# Nanobody substitutions against a Fictibacillus DUF1659 protein

The target is a DUF1659 domain-containing protein from Fictibacillus.

Target sequence: MASISLMGSDLRLVFDAGMKGEKQIFKSKNLPHIKTTASPQQLVDTANAIASLQKLPLFSVERNDTNSILA

Starting nanobody, numbered sequentially along the chain: QVQLQESGGGLVQPGGSLRLSCSASGSTSSINAMGWYRQALGKQRELVANIGRAGYTRYIDSVKGRFTISRDNAKNMVYLQMNSLKPEDTAVYFCNAARFLGYYDISTEDYWGQGTQVTVSS

A model of the two together, with the target as the first chain:
Amino acid sequence: MASISLMGSDLRLVFDAGMKGEKQIFKSKNLPHIKTTASPQQLVDTANAIASLQKLPLFSVERNDTNSILA
Amino acid sequence: QVQLQESGGGLVQPGGSLRLSCSASGSTSSINAMGWYRQALGKQRELVANIGRAGYTRYIDSVKGRFTISRDNAKNMVYLQMNSLKPEDTAVYFCNAARFLGYYDISTEDYWGQGTQVTVSS
């Protein structure tokens, strides 16, 4: 029987960095080693707090999970 | 890979309203941003509004307070509610979808719809 085990999580914040010509520009910041038990609300609150300390508007908040597949 | 289909354009009098819809199909799970651009005759295409998967939005100044972008992630739909329309809003409106490429330095892979004409005139 195979199973999935959550190994870790990173939080990626994507910021709107304006326009270059017609093309939107984005920049990101990655917070590694996020508690795997963090709630979606905790993640959003953290992202908004970090966004408030810098000038670019927050555009997206992503949780990137690494899982192992166990036989 | 991603196909976009717009609808909802048309002819409307000044002060009127239209609602544009865009459906996305294909490999949509990796789309990070959707939005609307417009191109008036003889002008460069410009962003109107976009929205990320989490609902964060950006509008150009000329449409703030009049236009509202929204997204239904389950249906892979994006909408543009256009109120208090003015003749200067006349343009072909294009749906856009963007996939973020890269992790720290982000570039985009963009997909475009065919466009829908919005005409505001008496």

All structures and effects on binding described here were computed, and none was measured in an experiment.

## The binder's CDR loops

The first design, Tyr56Gln/Arg58Val/Gly102Leu/Asp110Glu, was expected to be a weaker binder than the starting nanobody, which remained the working design. Neither could be placed reliably on the target, so no contacts explain these changes to CDR2 and CDR3.

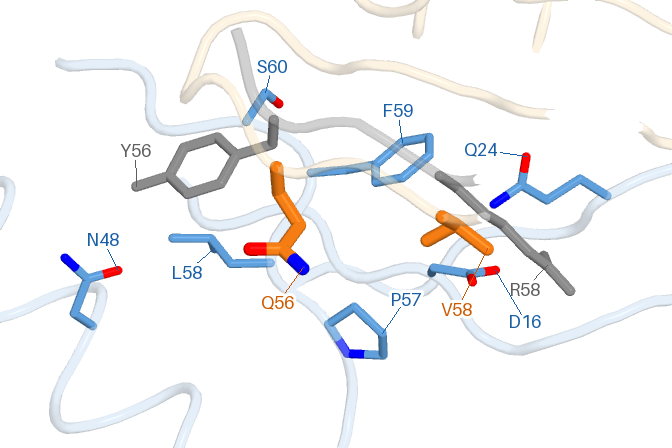
Tyr56Gln and Arg58Val near target Asp16, Gln24 and Phe59, with old side chains in gray, new ones in orange and target residues in blue. In every panel, a dashed line is a polar contact in that particular model; the text follows the consensus of the predictions, so the two can differ.

Ala33Met/Tyr56His/Thr108Asn/Asp110Asn, spanning all three CDRs, was also predicted to bind more weakly. Its position on the target was uncertain, and no single substitution can be blamed.

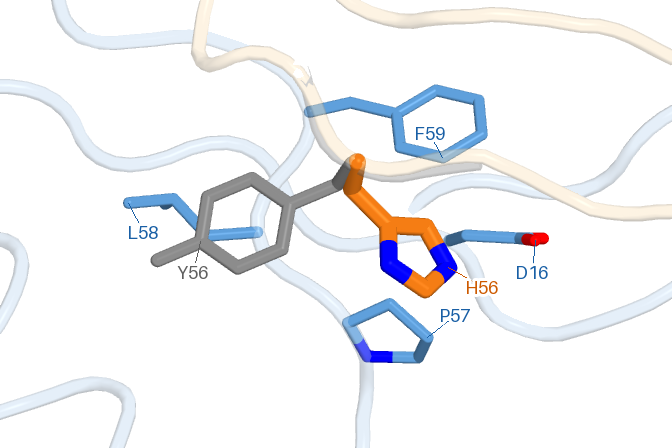
Tyr56His near target Pro57, Leu58 and Phe59, with the old binder overlaid on the new pose.

Phe100Ile alone gave a weaker expected binder. It exchanged an aromatic ring in CDR3 for a smaller, branched side chain. The ring may matter here, though there was no dependable pose to show why.

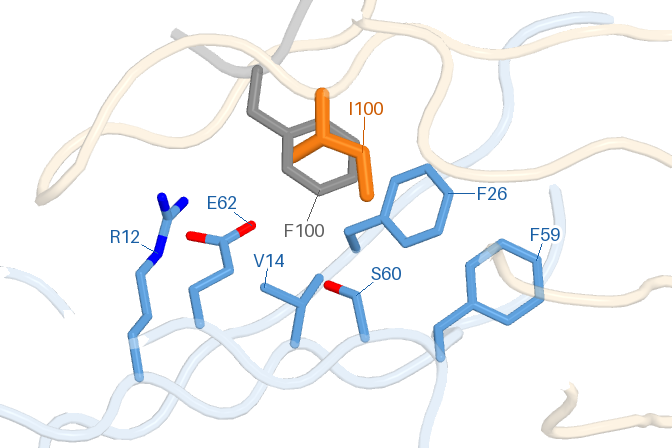
Phe100Ile near target Val14, Phe26 and Phe59.

With Tyr103Phe, predicted binding was about the same, and the substitution was not kept. The hydroxyl of this CDR3 tyrosine seemed dispensable, although the binding geometry was still unresolved.

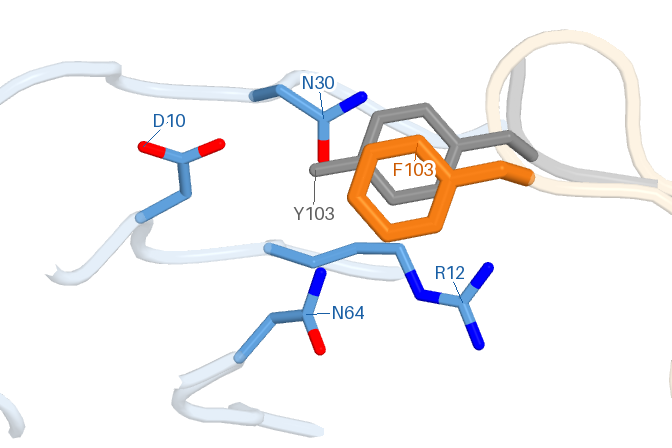
Tyr103Phe near target Asp10, Arg12 and Asn30.

Tyr56Asp/Phe100Glu/Gly102Asp/Tyr103His was expected to be a weaker binder. It added acidic groups, which are costly to bury, and removed large aromatic side chains, but no trustworthy model linked either change to the loss.

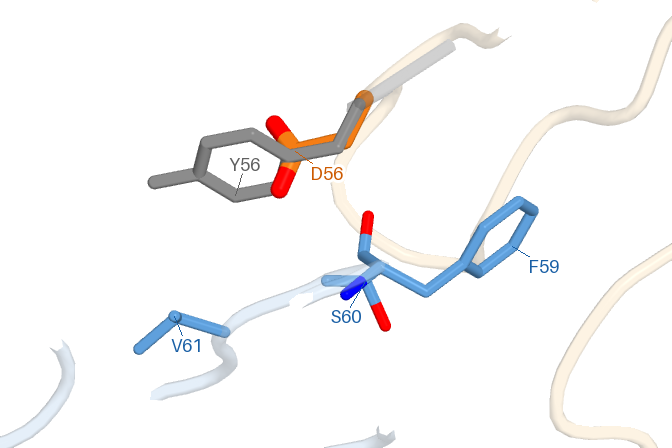
Tyr56Asp near target Phe59, Ser60 and Val61, with the old binder overlaid on the new pose.

Tyr103Asn/Tyr104Ser/Ile106Met/Thr108Glu likewise lowered predicted binding. It made CDR3 less aromatic and more polar, and its contacts could not be established.

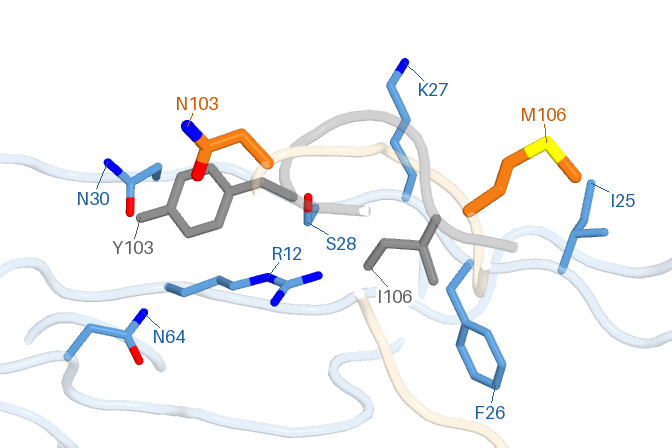
Ile106Met and Tyr103Asn near target Arg12, Phe26, Ser28 and Asn30.

Ile51Leu left the expected strength essentially unchanged. This swap of hydrophobic isomers in CDR2 did not settle the pose and was set aside.

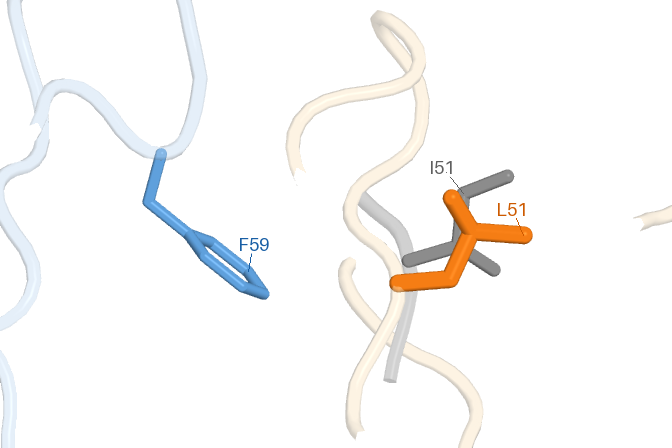
Ile51Leu near target Phe59.

For Gly52Arg/Tyr56Phe/Tyr103Lys/Tyr104Arg, the prediction was a weaker binder. It introduced long, positively charged side chains into CDR2 and CDR3, again without a credible placement. The starting nanobody was still the working design.

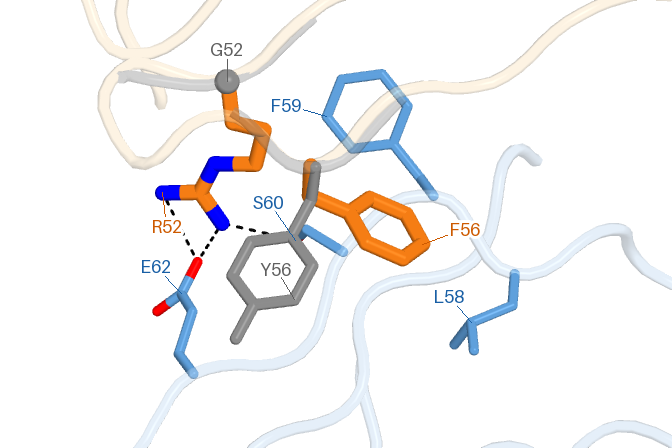
Tyr56Phe and Gly52Arg near target Leu58, Phe59 and Glu62, with the old binder overlaid on the new pose.

## CDR2, CDR3 and the target's strands

Arg58Lys was expected to be a far stronger binder and became the working design. The nanobody now had a defined pose, in which its CDR2 Lys58 formed a salt bridge with target Asp16 and lay against target Met19 and Gln24. Arginine is positive too, so charge alone cannot explain the gain. Lysine's slimmer tip may fit this spot better than a broad guanidinium group.

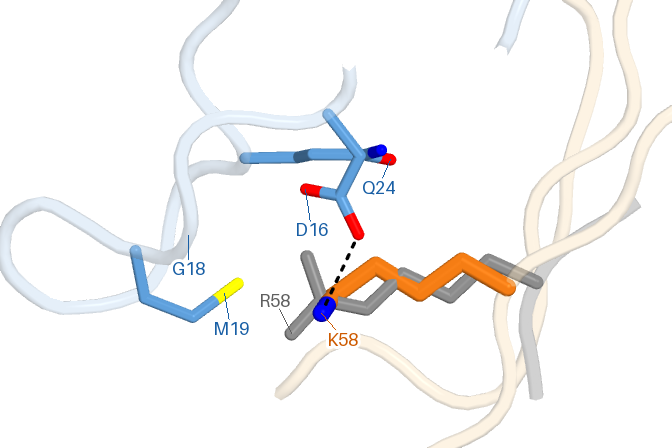
Arg58Lys near target Asp16, Met19 and Gln24.

Tyr56Phe/Phe100Arg/Asp105Tyr/Ile106Val gave a far weaker expected binder, and the pose became uncertain again. In the working design, binder Tyr56 hydrogen-bonded to Asn48 on a target helix and rested on target Leu58, Phe59 and Val61. Binder Phe100 covered target Val14, Phe26 and Phe59, while binder Ile106 met target Val14, Phe26 and Ser28. Binder Asp105 formed a salt bridge with target Lys27.

Placing arginine on that hydrophobic strand surface was plausibly costly. However, the design also removed a hydroxyl and an acidic group and shortened residue 106, so the cause was not isolated.

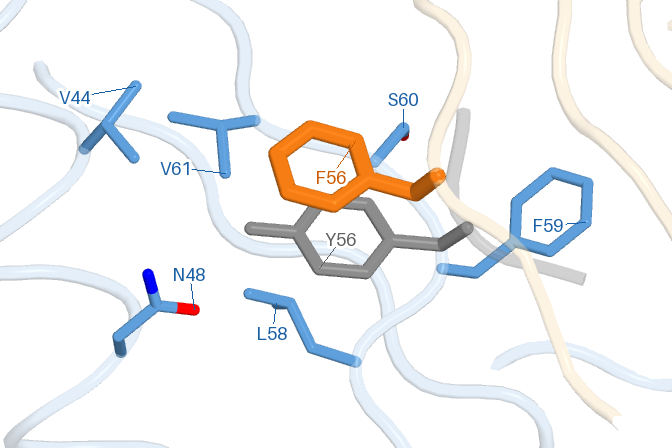
Tyr56Phe near target Asn48, Leu58, Phe59 and Val61.

Predicted binding also fell sharply with Tyr56His/Tyr104Trp/Ile106Met/Asp110Ile, which could not be docked with confidence. Besides altering binder Tyr56 and Ile106 again, it replaced Tyr104, whose backbone had hydrogen-bonded to target Ser28, and Asp110, which had paired with target Lys23. Any of these could have contributed.

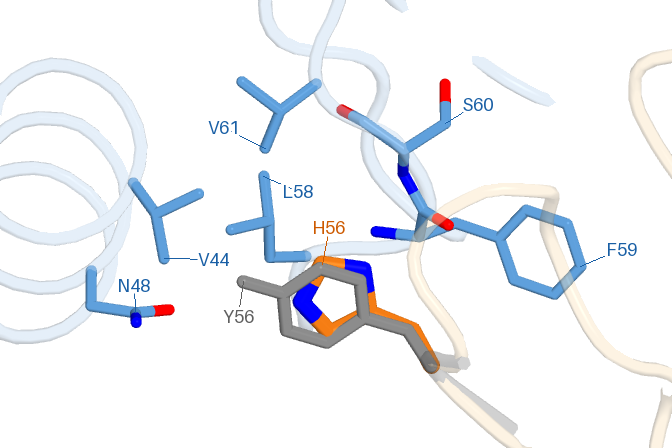
Tyr56His near target Asn48, Leu58 and Phe59, with the variant overlaid on the earlier design's pose.

Phe100Trp was expected to bind about as well as the working design and was not adopted. The indole kept the contacts with target Val14, Phe26 and Phe59 and added a hydrogen bond to target Glu62. The site evidently had room for a larger ring, but the extra bond brought no clear benefit, perhaps because it only replaced bonds to water.

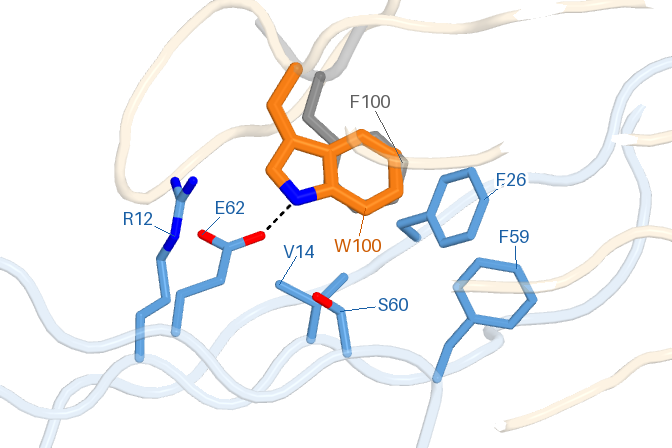
Phe100Trp near target Val14, Phe26, Phe59 and Glu62.

Tyr56Arg produced a weaker predicted binder. Arginine still hydrogen-bonded to target Asn48 and touched target Leu58 and Phe59, but it lost target Val61. Because this substitution came alone, it suggests that the tyrosine's ring, lying across hydrophobic residues, offered something the hydrogen bond could not supply.

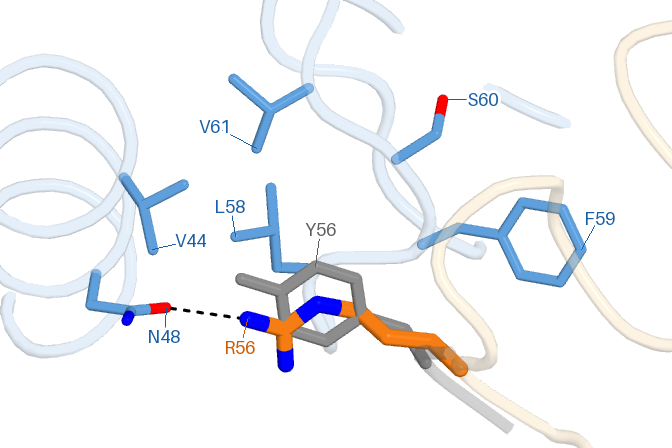
Tyr56Arg near target Asn48, Leu58, Phe59 and Val61.

Ala54Gln/Lys58Arg/Ala98Lys/Asp110His was expected to be a weaker binder as well. Binder Gln54 gained a hydrogen bond to the backbone of target Val61, while binder Tyr56 lost contact with that residue. The restored Arg58 kept the salt bridge to target Asp16 but touched target Gly18 instead of Met19. Binder Lys98 only grazed target Gln24 and Phe26, and His110 gave up the salt bridge to target Lys23. The result agreed with a preference for lysine at 58, without separating it from the other changes.

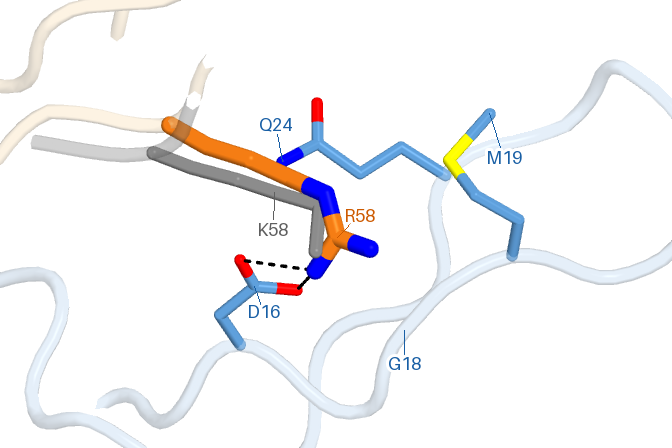
Lys58Arg near target Asp16, Gly18, Met19 and Gln24.

## Around target Phe59, Phe26 and Ser28

Gly52Ser/Phe100Trp gave a stronger expected binder and became the working design. Binder Gly52 had hardly reached target Phe59, whereas Ser52 sat against it and hydrogen-bonded to its backbone. Binder Trp100 kept the hydrophobic contacts and also reached target Ser60. Binder Tyr56 gained target Ser60 but lost its bond to Asn48, and binder Ala33 drew away from target Phe59.

Since Phe100Trp alone had made little difference, the serine probably drove the gain, by itself or together with tryptophan. A small hydroxyl side chain is well suited to reaching an exposed strand backbone.

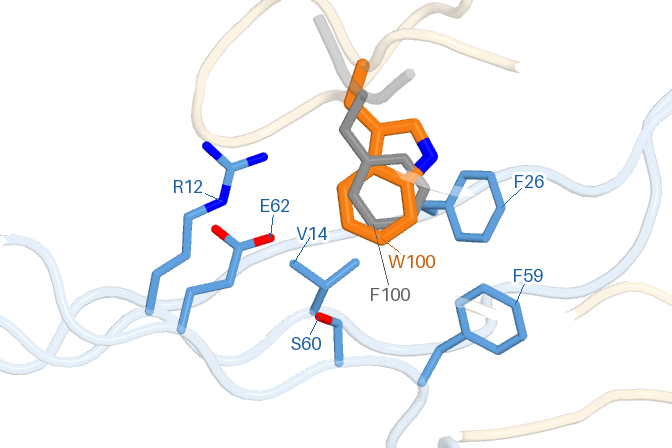
Phe100Trp near target Val14, Phe26, Phe59 and Ser60.

Expected binding hardly moved with Tyr103Ser/Tyr104Phe, and the pair was not carried forward. Binder Ser103 lost the tyrosine's hydrogen bond and close contact with target Asn30, but both positions kept their backbone hydrogen bonds to target Ser28. This stretch of CDR3 appeared to rely mainly on its main chain.

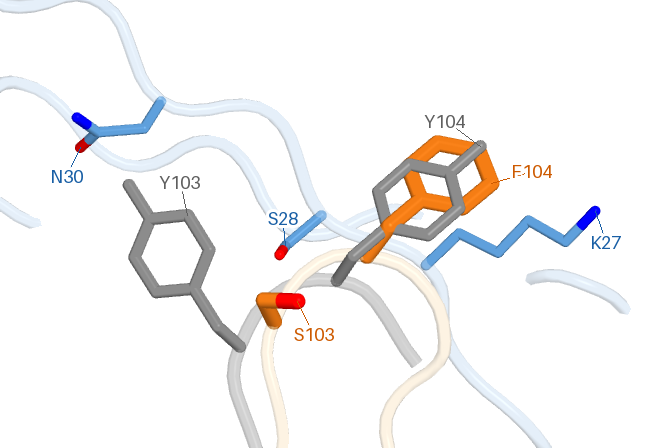
Tyr103Ser and Tyr104Phe near target Lys27, Ser28 and Asn30.

Lys58Gln/Tyr104Lys was expected to be a far weaker binder. Neutral Gln58 still touched target Asp16 but could not form the salt bridge, and it exchanged target Gln24 for Phe59. Binder Lys104 retained a backbone bond to target Ser28, though no longer to that residue's backbone. New contacts from binder Ala33 to target Phe59 and from the binder Thr108 backbone to target Lys23 did not compensate. The lost salt bridge is the likeliest cause, although Lys104 may share responsibility.

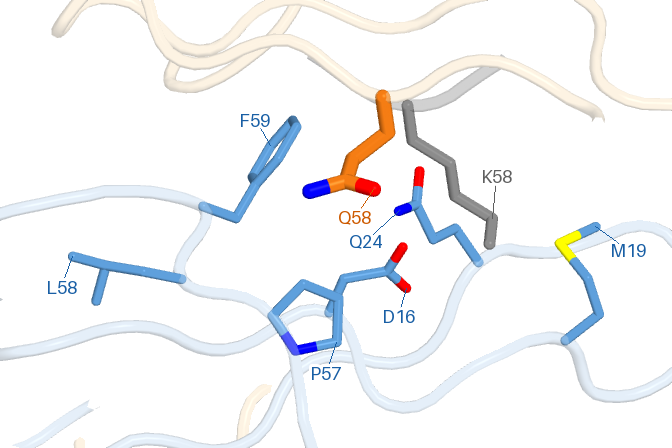
Lys58Gln near target Asp16, Gln24 and Phe59.

With Ala33Val/Asn50Thr/Tyr104Ile/Asp110Thr, the nanobody was expected to be a stronger binder, and this became the working design. In CDR1, Ala33 had only brushed target Phe59, while the larger Val33 nestled against both Phe26 and Phe59. Binder Thr50 preserved the hydrogen bond to target Gln24 but let go of Phe59. Binder Ile104 kept a backbone bond to target Ser28, and Thr110 gave up the salt bridge to target Lys23.

Elsewhere, the binder Thr108 backbone bonded to target Lys23, and framework Tyr37 met target Glu22 and hydrogen-bonded to its backbone. Better hydrophobic filling by valine is a reasonable explanation, but none of these substitutions was tested alone.

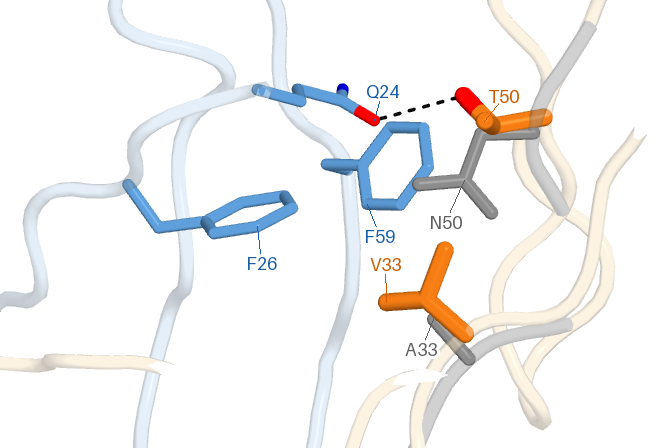
Asn50Thr and Ala33Val near target Gln24, Phe26 and Phe59.

Tyr56Phe/Gly102Asn/Tyr103Asn/Ile106Phe yielded a far weaker predicted binder. Binder Phe56 kept the tyrosine's contacts with target residues 58 to 61. Binder Asn102 made no lasting contact, and Asn103 settled against target Arg12. Binder Phe106 kept the isoleucine's partners and added target Lys27, and binder Lys58 regained target Met19.

However, binder Val33 lost target Phe26, and the backbone bonds from binder Ile104 to target Ser28 and from binder Thr108 to target Lys23 disappeared. A bulkier residue 106, or the loss of flexible Gly102, may have displaced CDR3.

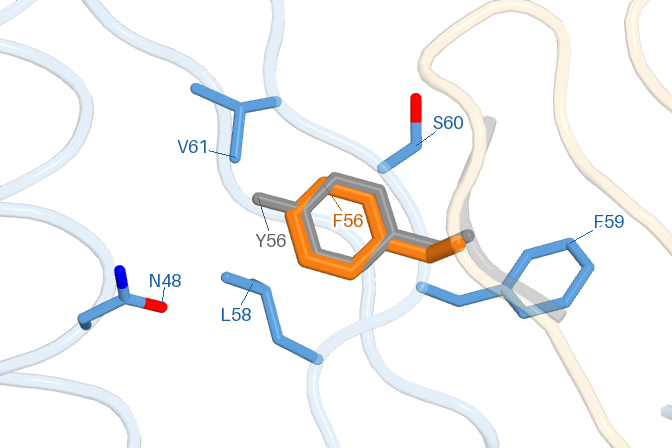
Tyr56Phe near target Leu58, Phe59, Ser60 and Val61.

## The whole interface

The best design overall carried Ala33Val/Asn50Thr/Gly52Ser/Arg58Lys/Phe100Trp/Tyr104Ile/Asp110Thr. It was expected to be a far stronger binder than the starting nanobody, and its interface was modelled with moderate confidence.

Final sequence: QVQLQESGGGLVQPGGSLRLSCSASGSTSSINVMGWYRQALGKQRELVATISRAGYTKYIDSVKGRFTISRDNAKNMVYLQMNSLKPEDTAVYFCNAARWLGYIDISTETYWGQGTQVTVSS

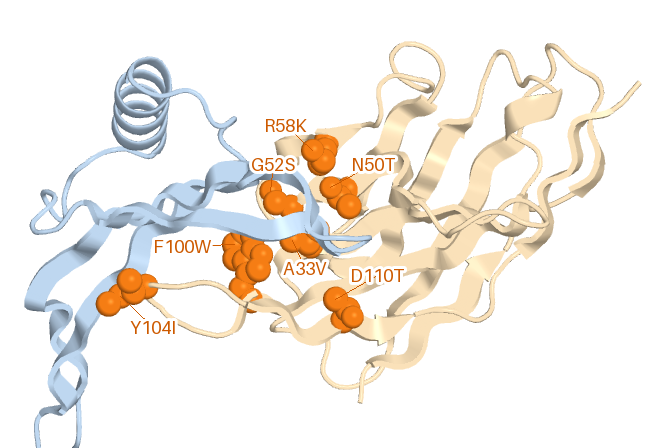
The final complex, with the target in pale blue, the binder in pale orange and side chains that differ from the start as orange spheres.

The predictions favor a binder that covers the hydrophobic surface of target Val14, Phe26 and Phe59. That means an aromatic ring at binder position 100 and, on less direct evidence, compact aliphatic side chains such as Val33 and Ile106. Binder Tyr56 extends the cover over target residues 58 to 61, and every design that replaced it was predicted to be weaker.

Among polar contacts, the clearest preference is for lysine at binder position 58, facing target Asp16. The models also favor small hydroxyl side chains, with binder Ser52 at the target Phe59 backbone and binder Thr50 at target Gln24. CDR3 holds target Ser28 and Lys23 largely through its backbone, and positions 103, 104 and 110 tolerated some side-chain changes. In the framework, Tyr37 and Arg45 engage target Glu22, and Leu47 rests on target Met19, although none of these was varied.

The predictions argue against arginine at 56 or 58 and isoleucine at 100. More tentatively, they discourage a neutral residue at 58, charge at 100, and changes that pull the CDR3 backbone away from the target.